Side-chain replacements in a minibinder for a Schlafen AlbA-2 domain-containing protein

The target is a Schlafen AlbA-2 domain-containing protein from Thiopseudomonas alkaliphila.

Target sequence: MRIIPYHESLTCEFKSDRWLLPLNTLIEAVICMANGSGGAIYLGVEDNGLISGLHPQHRDLQQLERLVCQYTLPHLVVKIEPLLQDSLVIAQIQIPISSVPIATIDGRYKRRQLQPNGEPECVKYRPTPAELQVDKTRVIGSI

Starting binder sequence: SRAEIEKLIKEFLKQFLKDYYDFFYDDRDDYYDYGDYGDGSNYSYGRRLLYENRYSMIQMIKDFLAELLERLRAQ

All structures and binding outcomes here are computed by a model; none is measured.

Trial 1 changes the starting binder, the initial reference, in two loop positions, aspartate 26 and aspartate 33 to tyrosine, and in helix 2, arginine 48 to methionine. The ranking is essentially unchanged, and the reference stays. Position 26 trades a marginal contact with target Lys124 for packing against target Arg108, while position 33 remains unengaged. Met48 only grazes target Tyr71, against which the arginine rests, so gain and loss may cancel.

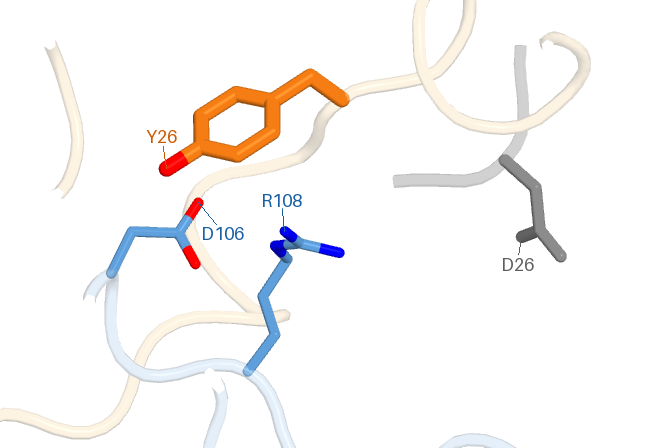
Aspartate 26 to tyrosine near target Asp106 and Arg108, with the old binder overlaid on the new pose, the old side chain gray, the new one orange and target residues blue. In every panel, a dashed line is a polar contact in that particular model; the text counts only contacts that most of the models share.

Trial 2, glutamate 67 to tyrosine in helix 2, ranks lower and is discarded. The glutamate forms a salt bridge with target Arg18 and a hydrogen bond with target Trp19, whereas the variant cannot be placed reliably on the target. A bulky, neutral ring probably cannot stand in for the carboxylate.

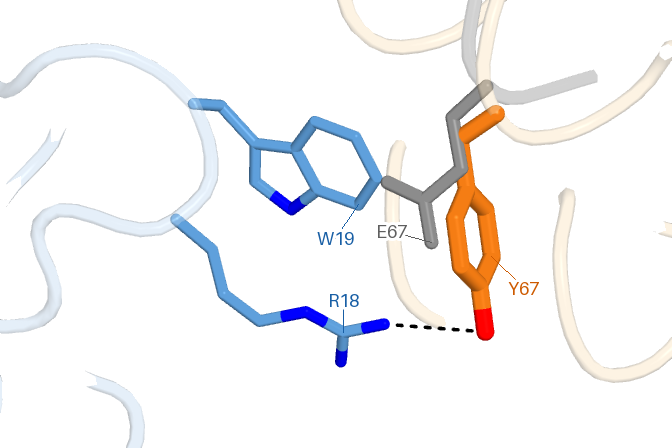
Glutamate 67 to tyrosine, with target Arg18 and Trp19.

In trial 3, glutamine 59 to valine in helix 2, predicted affinity is higher, and the variant becomes the reference. Both side chains lie against target Leu20, but nonpolar valine plausibly suits a leucine better than an amide does. Binder Leu49 also gains contact with target Leu23 and binder Tyr55 a hydrogen bond to target Gln57, although binder Asp63 loses its packing against target His55.

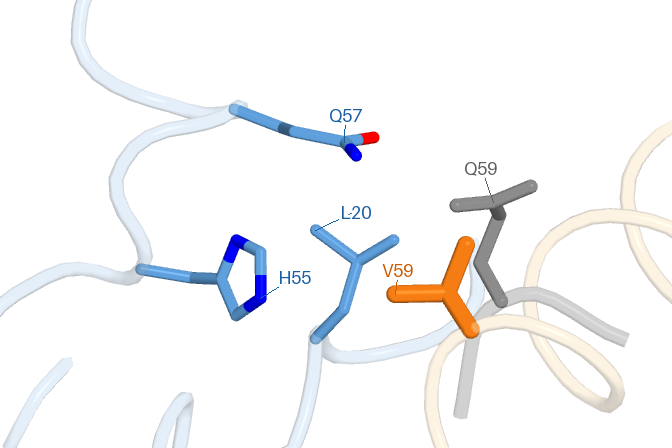
Glutamine 59 to valine, with target Leu20, His55 and Gln57.

Trial 4 combines aspartate 22 to serine in helix 1 with aspartate 26 to glutamate in the loop. The modelled interface improves, and both replacements enter the reference. Neither aspartate has a lasting contact, whereas Ser22 hydrogen-bonds to target Asn24 and Glu28, and the longer Glu26 reaches a salt bridge with target Lys110 despite sitting near the like charge of Glu28. Binder Tyr31 also meets target Asp106. Either replacement could account for the gain.

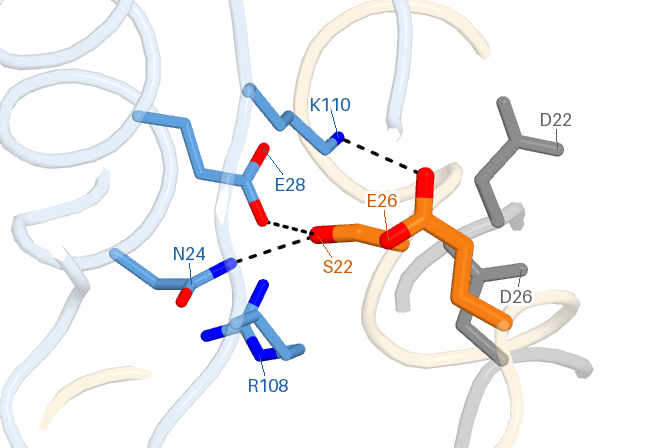
Aspartate 22 to serine and aspartate 26 to glutamate, with target Asn24, Glu28, Arg108 and Lys110.

Trial 5 pairs glutamate 11 to aspartate in helix 1 with leucine 69 to lysine in helix 2. The score hardly moves, and neither is kept. The shorter Asp11 gives up the salt bridge to target Arg18, and position 69 has no persistent contact in either form. That bridge therefore appears dispensable.

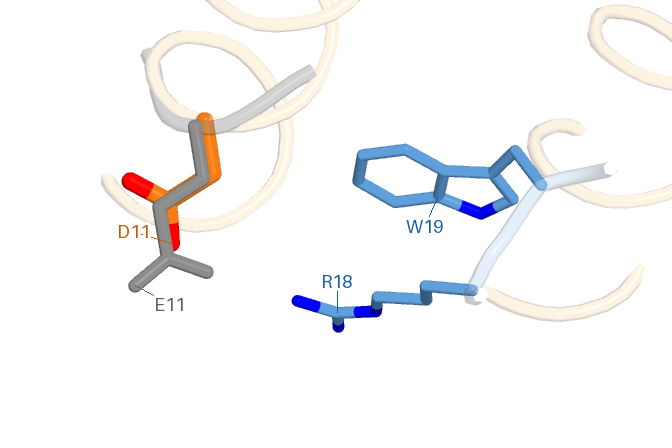
Glutamate 11 to aspartate, with target Arg18 and Trp19.

Trial 6, aspartate 30 to asparagine in the loop, ranks level with the reference and is not adopted. Removing the charge abolishes salt bridges to target Lys124 and Arg126, which suggests that they contribute little, perhaps because water competes for these charged groups.

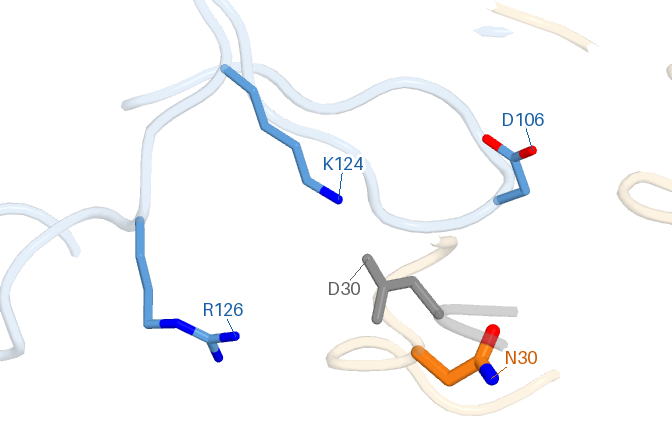
Aspartate 30 to asparagine, with target Asp106, Lys124 and Arg126.

Trial 7, methionine 60 to glutamine in helix 2, is inferior by the score and is dropped. Like methionine, glutamine lies against target Trp19, and it adds contact with target Pro22 and a hydrogen bond to the backbone of target Leu20. However, binder Arg48 loses packing with target Tyr71, and binder Tyr55 releases target Gln57. These losses, or the cost of burying an amide beside tryptophan, may outweigh the additions.

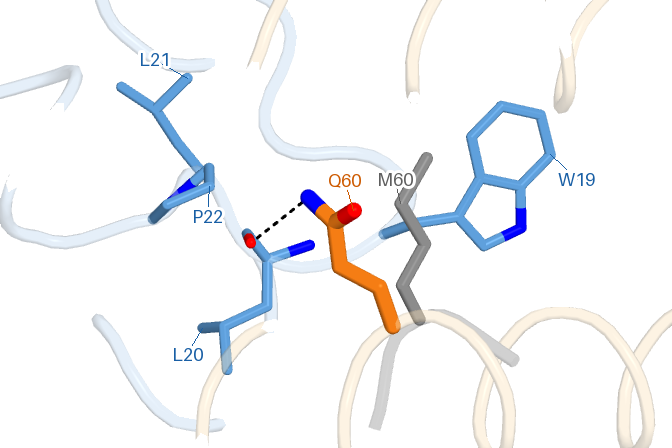
Methionine 60 to glutamine, with target Trp19, Leu20, Leu21 and Pro22.

Trial 8 makes three replacements in helix 2: tyrosine 55 to threonine, serine 56 to tyrosine and arginine 71 to tyrosine. The design ranks far lower, has no dependable binding geometry and is set aside. In the reference, Tyr55 hydrogen-bonds to target Gln57, Ser56 sits against target Pro22, and Arg71 lies near the like charge of target Arg18. A large ring at position 56 might crowd the proline, but the cause is not isolated.

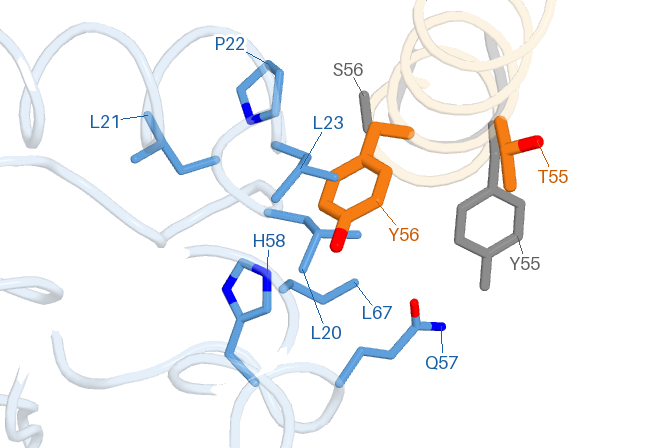
Serine 56 to tyrosine and tyrosine 55 to threonine, with target residues including Leu20, Pro22, Leu23 and Gln57.

Trial 9, tyrosine 20 to tryptophan in helix 1, is expected to hurt binding, so tyrosine stays. Either ring rests against target Pro22. Elsewhere, binder Phe64 gains packing with target Trp19 while binder Arg48 loses it with target Tyr71. The larger ring may shift the binder, but the contacts give no clear explanation.

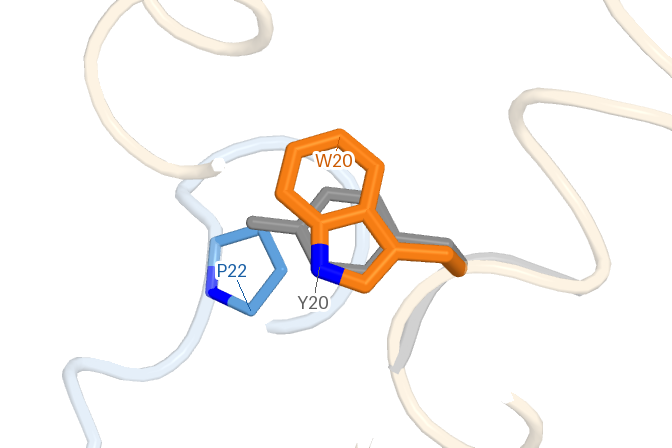
Tyrosine 20 to tryptophan, with target Pro22.

With arginine 48 to glycine and glutamate 67 to tryptophan, both in helix 2, trial 10 is far inferior by the score and is not retained. Its placement is uncertain. Glycine lacks the side chain that engages target Tyr71 and tends to destabilize helices, while tryptophan cannot form the salt bridge to target Arg18. The result agrees with trial 2, although either replacement could contribute.

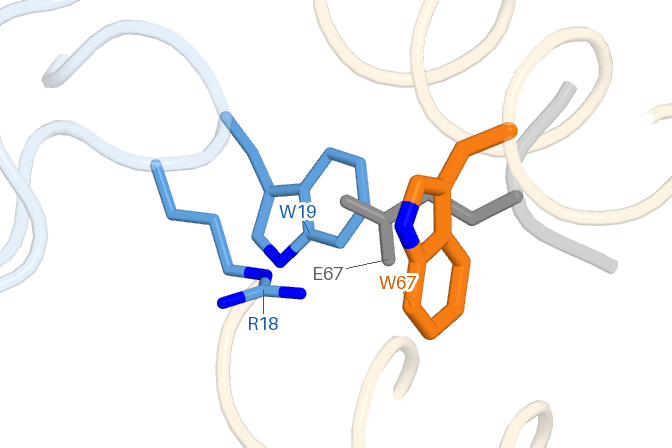
Glutamate 67 to tryptophan, with target Arg18 and Trp19.

Trial 11 introduces leucine 8 to glutamine and glutamate 11 to aspartate in helix 1, and aspartate 63 to tryptophan in helix 2. Predicted affinity is much lower, and the reference stands. Gln8 loses the leucine's nonpolar contact with target Trp19, and Asp11 again fails to bridge to target Arg18. Trp63 hydrogen-bonds to and leans against target His55, but binder Tyr55 leaves target Gln57. Because Asp11 is tolerated in trial 5, the other two replacements are likelier causes.

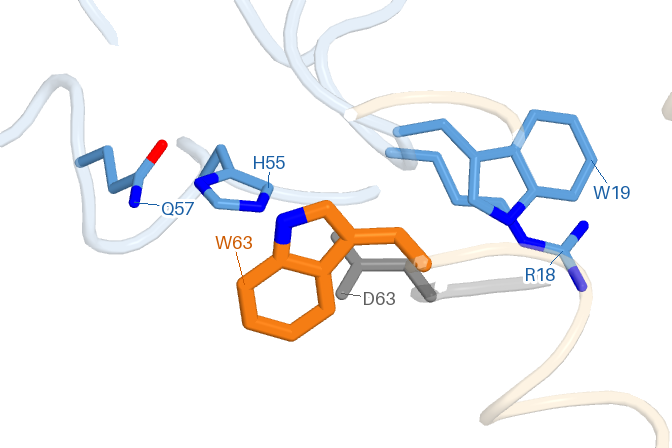
Aspartate 63 to tryptophan, with target Arg18, Trp19, His55 and Gln57.

In trial 12, with glutamate 11 to asparagine in helix 1, aspartate 27 to asparagine in the loop and asparagine 53 to histidine in helix 2, the modelled interface deteriorates sharply. None is carried forward. Asn11 loses the bridge to target Arg18, Asn27 meets target Arg108, and His53 presses against target Pro22 and Asn24, which the original asparagine only brushes. Binder Tyr20 comes off Pro22, and binder Lys18 loses its salt bridge to target Asp47. Displacement of helix 1 may explain the decline, without identifying the replacement responsible.

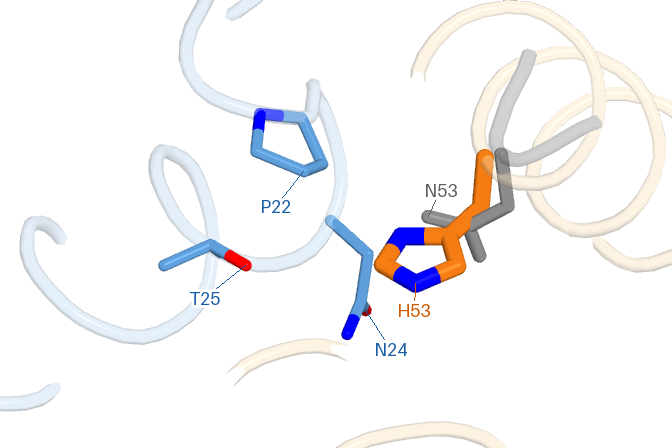
Asparagine 53 to histidine, with target Pro22, Asn24 and Thr25.

Trial 13 joins phenylalanine 12 to serine in helix 1 with tyrosine 45 to phenylalanine and arginine 71 to valine in helix 2. It ranks far below the reference and is abandoned, with no credible docking to inspect. Phe12 normally covers target Trp19, Tyr45 contacts target Ile105, and Arg71 sits near target Arg18. Losing the ring against Trp19 is a plausible but untested cause.

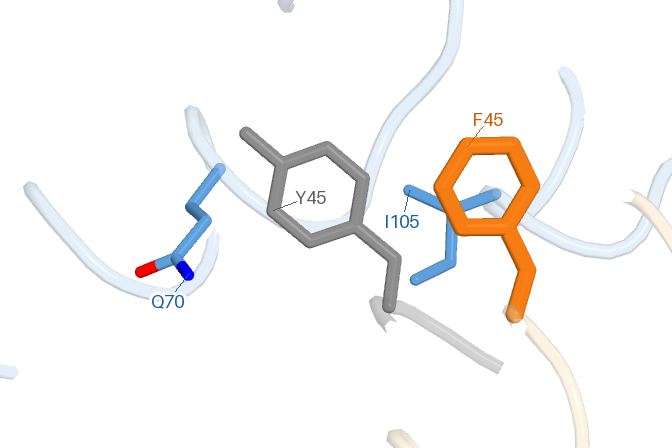
Tyrosine 45 to phenylalanine, with target Gln70 and Ile105.

Trial 14, tyrosine 31 to phenylalanine in the loop, leaves predicted affinity about the same and is not taken up. Without the hydroxyl, the ring no longer stays against target Asp106, so this contact seems to matter little.

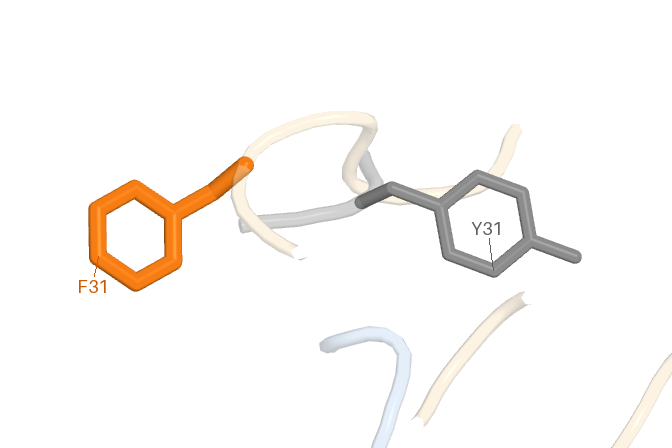
Tyrosine 31 to phenylalanine, with the old binder overlaid on the new pose and no target residue near enough to draw.

Trial 15, arginine 48 to glutamate and asparagine 53 to glutamine in helix 2, ranks lower, and both are discarded. Glu48 preserves the hydrogen bond and packing with target Tyr71, and Gln53 firms up a faint contact with target Pro22. However, binder Asp19 leaves that proline, and binder Ser22 loses its hydrogen bond to target Glu28. As in trial 12, a larger residue at position 53 accompanies rearranged helix 1 contacts, though it is never tested alone.

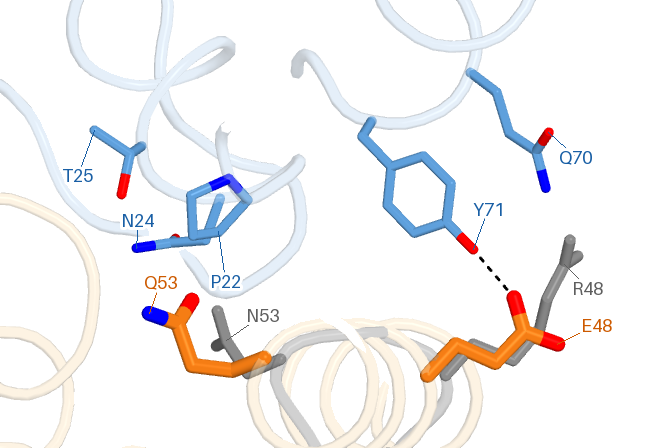
Arginine 48 to glutamate and asparagine 53 to glutamine, with target Pro22, Asn24, Thr25, Gln70 and Tyr71.

Trial 16 changes tyrosine 45 to leucine, serine 56 to aspartate and aspartate 63 to threonine, all in helix 2. It is superior by the score and becomes the reference. Leu45 keeps contact with target Ile105 and adds target Gln70 and Tyr71. Asp56 stays against target Pro22, reaches target Leu20 and hydrogen-bonds to the backbone of target Leu23, near the start of a helix, where a carboxylate is often well accommodated. Thr63 retains the hydrogen bond to target His55 and nestles against it and target Trp19. Binder Tyr55 loses target Gln57, and the net gain cannot be assigned to any one replacement.

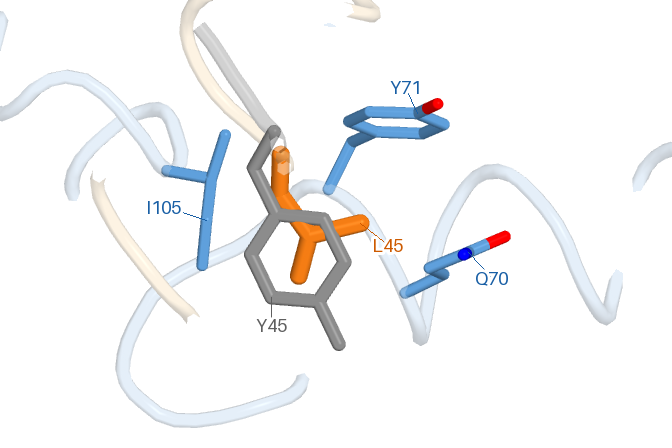
Tyrosine 45 to leucine, with target Gln70, Tyr71 and Ile105.

The trial 16 design is the best overall and ranks far above the start, with a confidently modelled interface. It carries Ser22, Glu26, Leu45, Asp56, Val59 and Thr63.

Final binder sequence: SRAEIEKLIKEFLKQFLKDYYSFFYEDRDDYYDYGDYGDGSNYSLGRRLLYENRYDMIVMIKTFLAELLERLRAQ

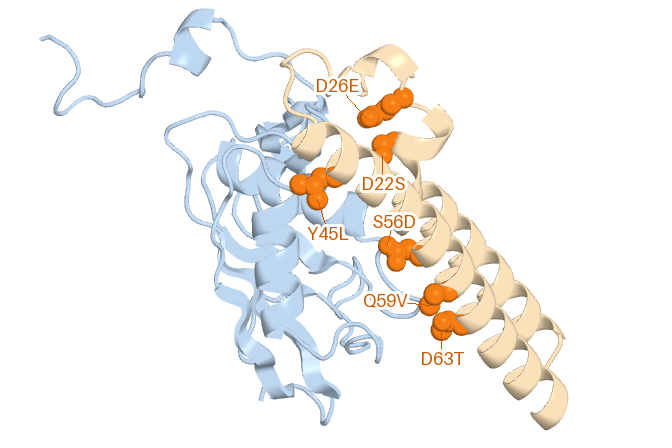
The final complex, with the target pale blue, the binder pale orange and side chains that differ from the start as orange spheres.

The predictions favor nonpolar cover for the target loop from Trp19 to Pro22: binder Leu8, Phe12, Met60 and Phe64 around Trp19, Val59 against Leu20, and Tyr20 against Pro22. Binder Leu45 and Leu49 extend this cover to target Tyr71. Among polar contacts, they favor binder Glu67 opposite target Arg18 and, as members of successful combinations, Ser22 by target Asn24 and Glu28, Glu26 by target Lys110, Asp56 at the backbone of target Leu23, and Thr63 by target His55. The salt bridges from binder positions 11 and 30 appear optional.

The predictions disfavor aromatic residues at binder position 67, glutamine at 60 and tryptophan at 20. On the weaker evidence of combined replacements, they also argue against polar residues at 8 and 12, glycine at 48, larger side chains at 53, and bulky rings at 56 and 63.